The target is baseplate assembly protein GpJ, from Pseudomonadota.

Target sequence: MVENALNSENVRPVADRLTVRSAEIIPYRVEATIFLYPGPEAEPVMAAAKASLQKYIASQTRLGRDIRRSAIFAALHVEGVQRVELASPLADVVLNKTQAASCTQWSVTNGGTDE

Starting minibinder sequence: SAEEKELNALFKRVFGNAAEFDDNAAGMSKAEQKKALREILATVVEYIRLAKKIGKLKSARSMKKEMAGYFNSYAEEYNLDDFKKEQKKVLREN

A model of the two together, with the target as the first chain:
Amino acid sequence: MVENALNSENVRPVADRLTVRSAEIIPYRVEATIFLYPGPEAEPVMAAAKASLQKYIASQTRLGRDIRRSAIFAALHVEGVQRVELASPLADVVLNKTQAASCTQWSVTNGGTDE
Amino acid sequence: SAEEKELNALFKRVFGNAAEFDDNAAGMSKAEQKKALREILATVVEYIRLAKKIGKLKSARSMKKEMAGYFNSYAEEYNLDDFKKEQKKVLREN
Repeated sequence: MVENALNSENVRPVADRLTVRSAEIIPYRVEATIFLYPGPEAEPVMAAAKASLQKYIASQTRLGRDIRRSAIFAALHVEGVQRVELASPLADVVLNKTQAASCTQWSVTNGGTDE
Repeated sequence: SAEEKELNALFKRVFGNAAEFDDNAAGMSKAEQKKALREILATVVEYIRLAKKIGKLKSARSMKKEMAGYFNSYAEEYNLDDFKKEQKKVLREN
């Protein structure tokens, strides 16, 4: 995985609008599939995973708050989740002090059981 | 099962500690960085071994693939060549 080799295609030039006094908004999406252990009802597990992801997204709306794939994996892996596949973002969204990330869309799909 | 619960706990430790490393590593010495990464690597090995033991082979492969990428990136970003060699050997052997 190429953390240092890939500039996010969604990153805008830093400081492009300093005289406007507004933060640059860097959009990102979360697309994840979670796979569940057999047994417990899927609905409560899916709801918990979605709630945990939404909490992470909300906590990261401040200036300079990076979006990390590692943190998204941790957020989605609530009790009952066996495995997570994270299709988006493909790379961490690394921000400076004048940038803020904005999640424009998120989806968490139930992949069922797979082992 | 108790093993599935342990596997979940190990997963959360790996990625939670990786996220914490992401947030804090720039302020660490190289020695502190290597110590933190070795602890994460040890937890990854525990996860892989337990996942294989209970037949969760896709989970073991996914963990190995994702964390090999993170470890390579971390070693490159912080210039930790000895750790880079170390983690490749450890993951290959597990």

All structures and outcomes described here were predicted by computation, and none was measured.

Mutation of phenylalanine 11 to tyrosine, in the binder's first helix, gave a variant that ranked far better than the start. The phenylalanine had rested against target Phe73 and His77. Tyrosine kept His77, exchanged Phe73 for Arg83 and formed a hydrogen bond to the backbone of target Val84. Its hydroxyl probably anchored the ring to this strand, outweighing losses elsewhere that included a salt bridge between binder Asp22 and target Arg68. This variant became the template.

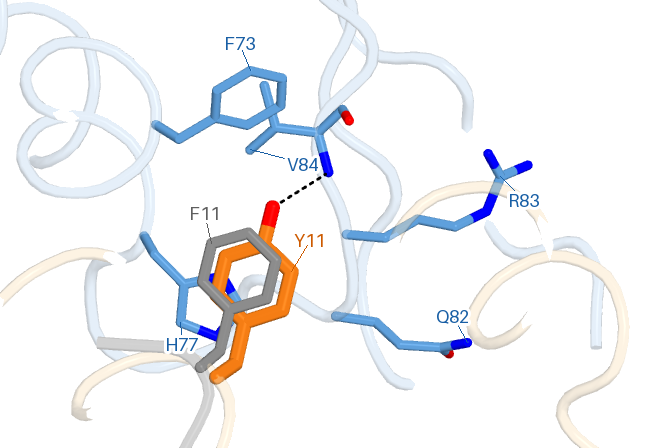
Phenylalanine 11 to tyrosine, with the old side chain in gray, the new one in orange, and target Phe73, His77, Gln82, Arg83 and Val84 in blue. Throughout, dashed lines are the polar contacts of just the one model drawn; some don't hold up in repeat predictions, and the text doesn't count them.

Changing alanine 18 to leucine, further along the same helix, was predicted to impair binding greatly. Alanine had only grazed target Ser70, whereas leucine pressed against it, and binder Lys56 lost a hydrogen bond to the backbone of target Glu115. A bulky group beside this small polar residue may have disturbed the seating of the helix. Alanine was retained.

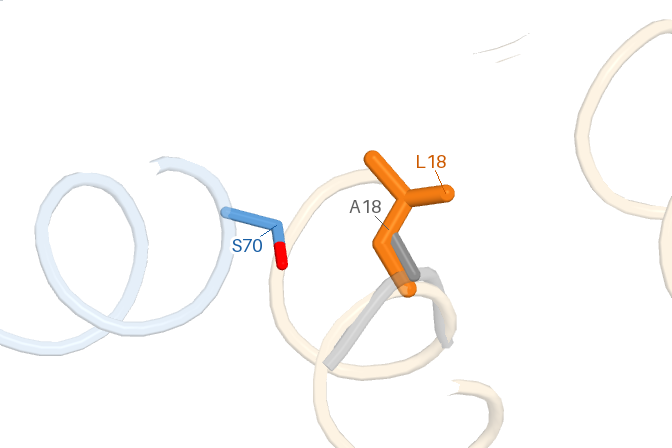
Alanine 18 to leucine, beside target Ser70.

In the binder's second helix, tyrosine 47 to phenylalanine ranked far worse than the template. The tyrosine had made only glancing contact with target Gln82, and phenylalanine had no stable partner on the target. Binder Tyr11 also lost its hold on target Arg83 and Val84. The missing hydroxyl may therefore have supported the interface indirectly.

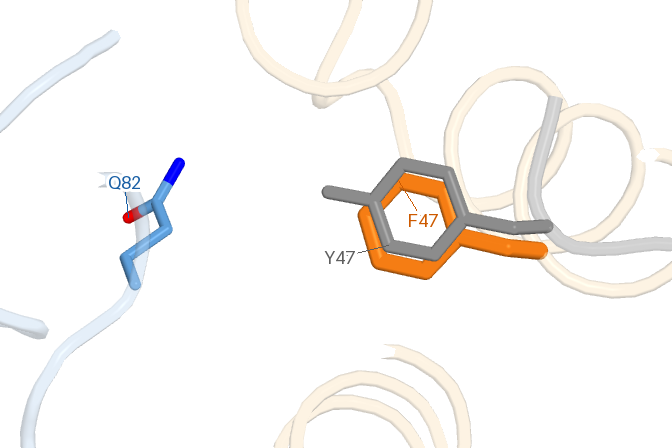
Tyrosine 47 to phenylalanine, near target Gln82.

The mutation of leucine 57 to phenylalanine, in the binder's third helix, left the ranking about the same. A hydrogen bond from this residue's backbone to target Glu115 disappeared, while binder Lys58 gained contact with target Asp114. These changes along the target's tail may have offset one another, and the template kept its leucine.

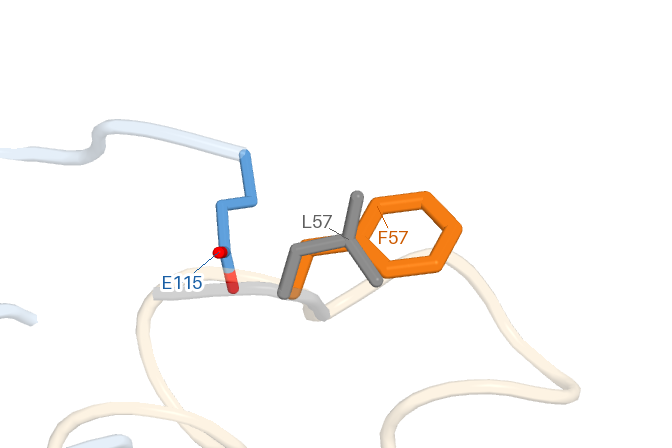
Leucine 57 to phenylalanine, with target Glu115.

A variant changing aspartate 22 to glutamate, in the first helix, ranked far worse. Aspartate had lain against target Arg68 and hydrogen-bonded to Ser70. Glutamate preserved both interactions and added a salt bridge and a backbone hydrogen bond with Arg68, but its charge lay near target Asp92, and binder Tyr11 parted from target Arg83 and Val84. Accommodating the longer side chain apparently cost more than the new bonds returned.

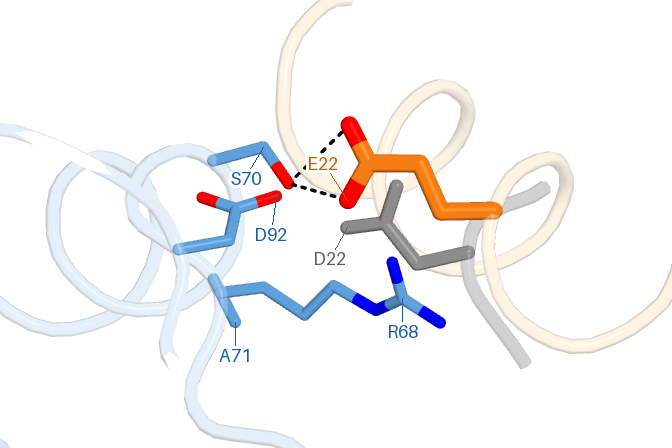
Aspartate 22 to glutamate, among target Arg68, Ser70, Ala71 and Asp92.

With alanine 18 to isoleucine, predicted binding fell sharply. The larger residue made fuller contact with target Ser70, but binder Tyr11 lost its interactions with the target strand, and binder Glu4 lost its backbone hydrogen bond to target Tyr37. Isoleucine branches close to the main chain, which could make it awkward where two helices approach closely.

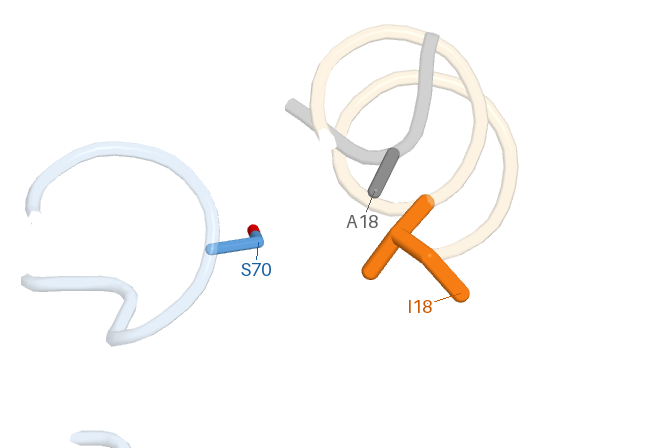
Alanine 18 to isoleucine, next to target Ser70.

At the neighboring binder position, alanine 19 to glycine ranked far worse. The alanine methyl group had sat against target Ala71, while glycine merely brushed Ser70. Removing the methyl probably sacrificed both a snug nonpolar fit and some helical stability, since glycine makes a backbone more flexible.

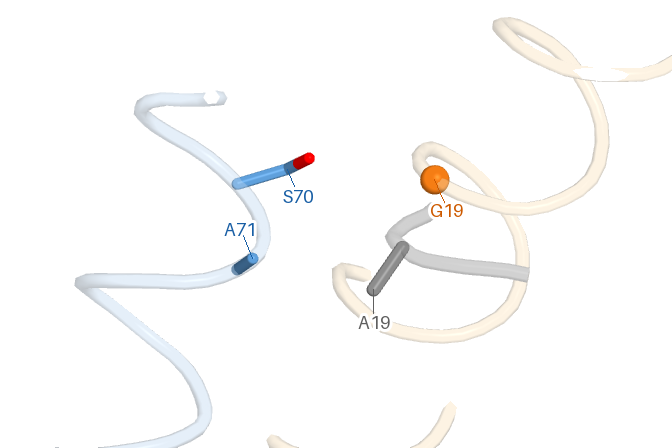
Alanine 19 to glycine, with target Ser70 and Ala71.

Mutating alanine 18 to glutamate was predicted to impair binding severely. Where alanine had scarcely reached target Ser70, glutamate formed a hydrogen bond to it. However, binder Phe15 lost contact with target Ala74, and binder Tyr11 traded target Arg83 and Val84 for Phe73. The polar bond seemingly could not compensate for the disturbance caused by a larger residue.

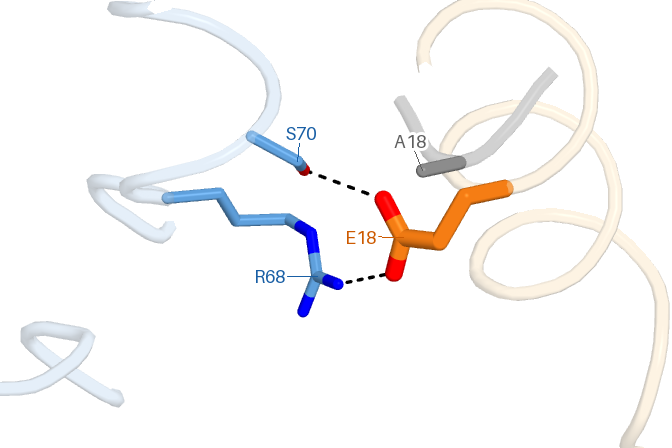
Alanine 18 to glutamate, near target Arg68 and Ser70.

The variant carrying phenylalanine 15 to valine, in the first helix, ranked worse. The aromatic ring had spanned Ser70, Phe73 and Ala74 on the target helix, but valine reached only Ala74. Although still hydrophobic, it was probably too small to cover this surface.

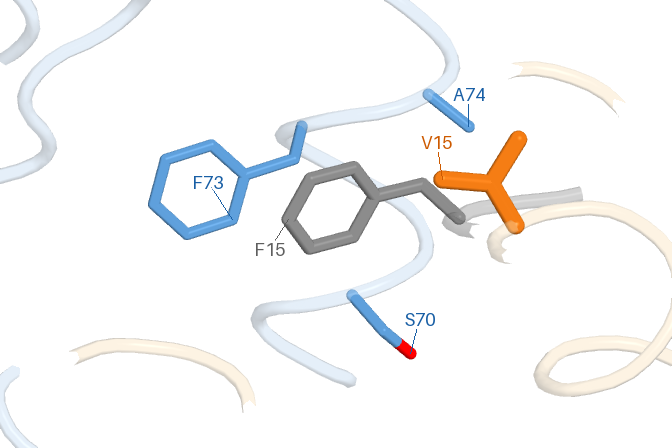
Phenylalanine 15 to valine, facing target Ser70, Phe73 and Ala74.

In the loop before the binder's third helix, glycine 55 to lysine made no appreciable difference to the ranking. Both residues only skimmed target Glu115, and the added positive charge found no salt bridge. Opposite charges gain little from proximity if they remain mobile and solvated, as may have happened here. Glycine stayed in the template.

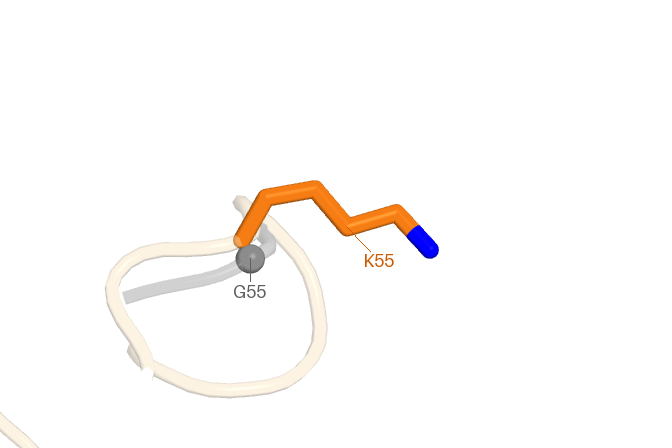
Glycine 55 to lysine, with no target residue close enough to be drawn.

Changing tyrosine 70 to glutamate in the binder's third helix produced a far worse ranking. The tyrosine had leaned on target Ser70, whereas glutamate held no lasting contact. The binder shifted on the target, and its Lys56 lost interactions with target Gln82 and the Glu115 backbone. This suggested that the ring helped to set the orientation of the whole binder.

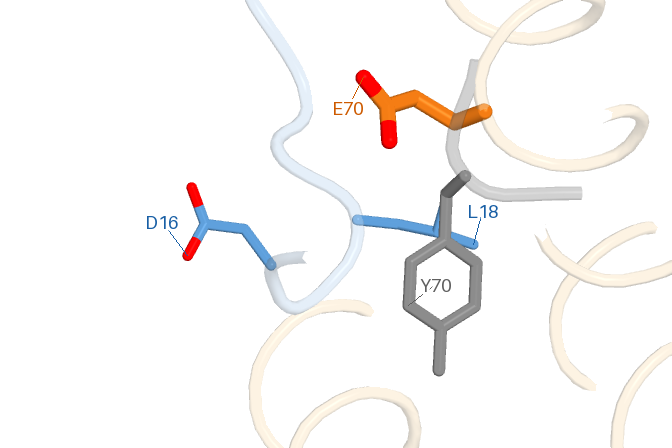
Tyrosine 70 to glutamate, with the old binder superimposed on the new pose and target Asp16 and Leu18 drawn.

Predicted binding was essentially unchanged by leucine 57 to lysine, and the mutation was not carried forward. The hydrogen bond to target Glu115 persisted, consistent with its being made by the binder's backbone. Binder Tyr11 lost its contacts with target Arg83 and Val84 here too, so that loss alone could not explain the poorer ranking of other variants.

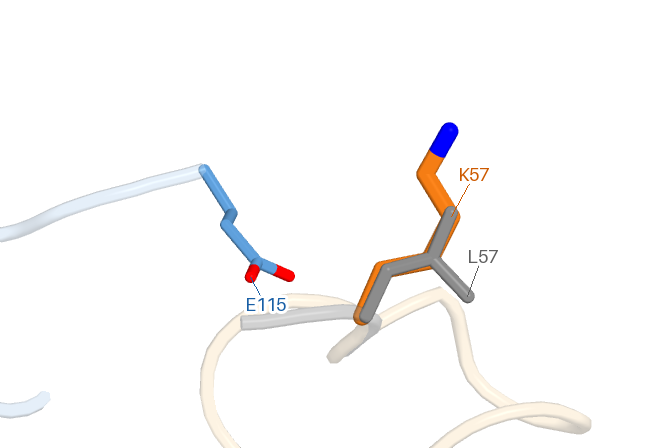
Leucine 57 to lysine, beside target Glu115.

The mutation of alanine 18 to methionine ranked worse than the template. Methionine settled against target Ser70 more fully than alanine had, and binder Tyr11 again exchanged the target strand for Phe73. Its flexible, unbranched chain may have been easier to accommodate than branched leucine and isoleucine or charged glutamate, but alanine outranked them all.

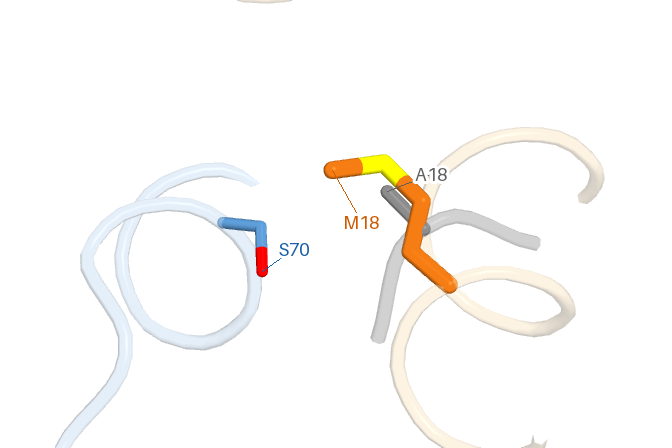
Alanine 18 to methionine, with target Ser70.

In the third helix, glutamate 66 to leucine was predicted to impair binding greatly. Leucine preserved the contact with target Phe73 but could not replace the glutamate's salt bridge to target Arg69. Although contacts also shifted elsewhere, the charge pair appeared to be this position's main contribution.

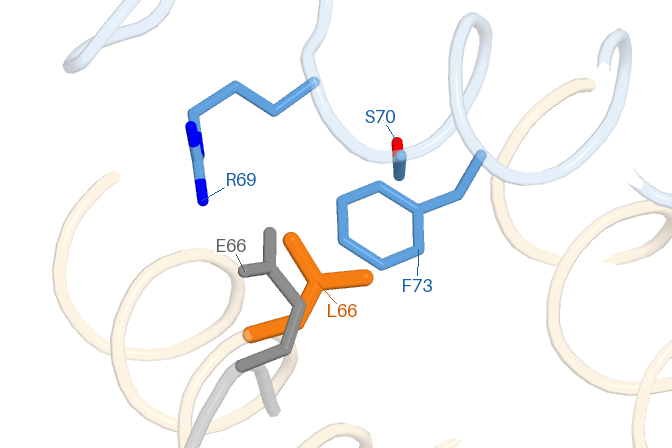
Glutamate 66 to leucine, among target Arg69, Ser70 and Phe73.

Converting phenylalanine 15 to isoleucine gave a worse ranking. Like valine, isoleucine touched target Ala74 while giving up Ser70 and Phe73. The agreement between these variants suggested that the site favored the reach and flat face of a ring over a compact, branched hydrocarbon.

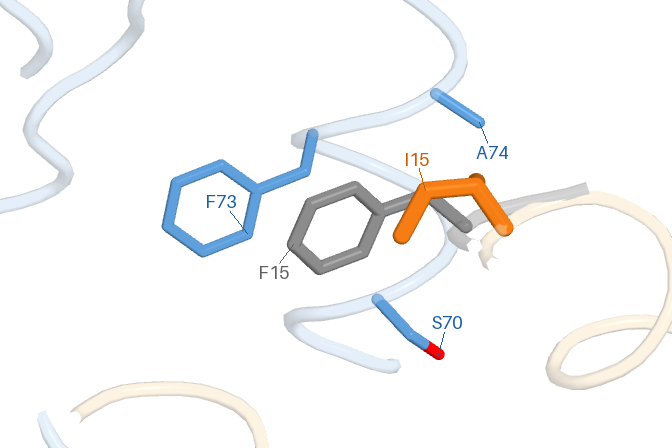
Phenylalanine 15 to isoleucine, opposite target Ser70, Phe73 and Ala74.

In the binder's loop, lysine 56 to leucine was predicted to improve binding. Leucine lay against target Gln82 and Glu115 as lysine had, though without the hydrogen bond to the Glu115 backbone. Binder Asn8 gained packing and a hydrogen bond with target Tyr37, and binder Lys58 bonded to the backbone of target Asp114, while binder Glu4 and Ser59 lost bonds to target Tyr37 and Gln82, respectively. The shorter nonpolar side chain may have let the surrounding residues settle more favorably. This variant, which retained Tyr11, became the template.

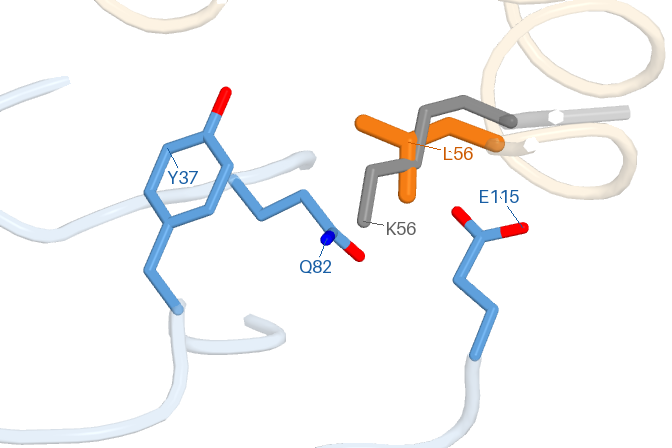
Lysine 56 to leucine, with target Tyr37, Gln82 and Glu115.

Against that template, tyrosine 47 to arginine ranked far worse. Arginine made marginal contact with target His77 as well as Gln82, but binder Asn8 let go of target Tyr37, and binder Tyr11 lost its bond to target Val84. Neither a bare ring nor a long polar chain had substituted for tyrosine, which pointed to a supporting role requiring both ring and hydroxyl.

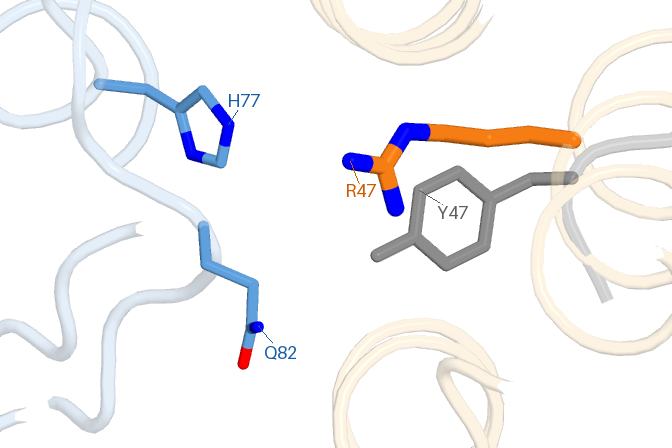
Tyrosine 47 to arginine, near target His77 and Gln82.

Mutation of aspartate 22 to threonine caused a large drop in predicted binding. Threonine remained against target Arg68 but lost the backbone hydrogen bond to it and the hydrogen bond to target Ser70. Any relief of repulsion from target Asp92 was evidently insufficient. Together with the glutamate variant, this suggested that both the length and the charge of aspartate mattered.

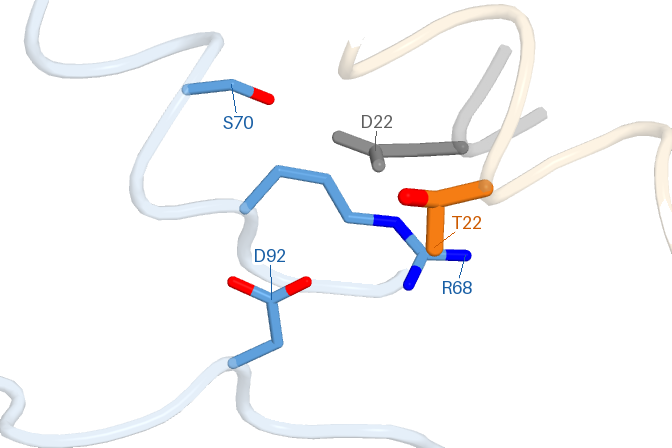
Aspartate 22 to threonine, with target Arg68, Ser70 and Asp92.

The variant with lysine 12 to glycine, in the first helix, ranked better and became the template. Lysine had rested on target His77, which glycine hardly touched, and binder Asn8 lost its hydrogen bond to target Tyr37. These diminished contacts did not explain the improvement.

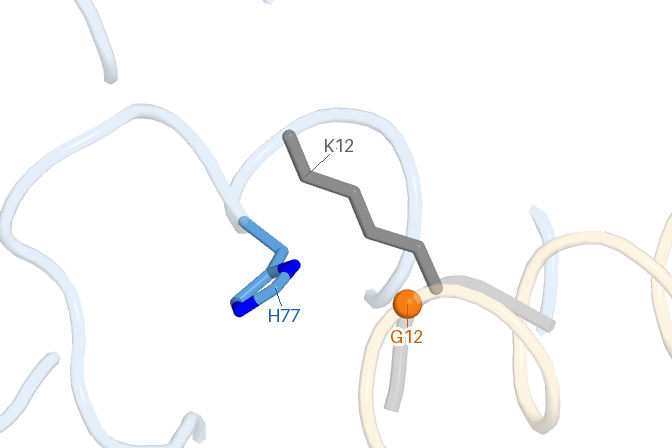
Lysine 12 to glycine, beside target His77.

The best design overall combined phenylalanine 11 to tyrosine, lysine 56 to leucine and lysine 12 to glycine. It ranked far better than the start, and its interface was predicted with confidence.

Final sequence: SAEEKELNALYGRVFGNAAEFDDNAAGMSKAEQKKALREILATVVEYIRLAKKIGLLKSARSMKKEMAGYFNSYAEEYNLDDFKKEQKKVLREN

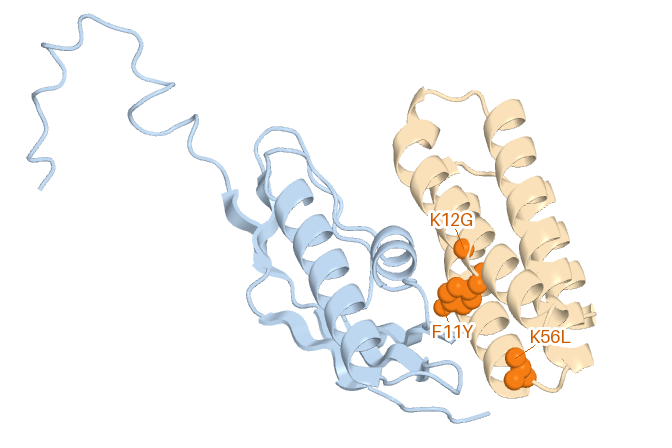
The whole final complex, with the target in pale blue, the binder in pale orange and the side chains that differ from the start as orange spheres.

The predictions favored a binder whose first helix matched the target's surface from Arg68 to His77 in both size and chemistry. Binder position 11 favored tyrosine, able to lie against target His77 and Arg83 while bonding to the Val84 backbone, and position 15 favored an aromatic ring across target Ser70, Phe73 and Ala74. Alanine suited binder positions 18 and 19, and aspartate at 22 suited target Arg68 and Ser70. On the other helices, the preferred residues were glutamate at 66, paired with target Arg69, and tyrosines at 47 and 70, despite their modest direct contacts. Leucine at binder position 56 and glycine at 12 each outranked lysine, while positions 55 and 57, near the target's acidic tail, tolerated the mutations tried. The predictions disfavored added bulk at binder position 18, loss of the methyl at 19, small branched residues at 15, a longer or neutral side chain at 22, removal of the charge at 66 and the tested replacements of the tyrosines at 47 and 70.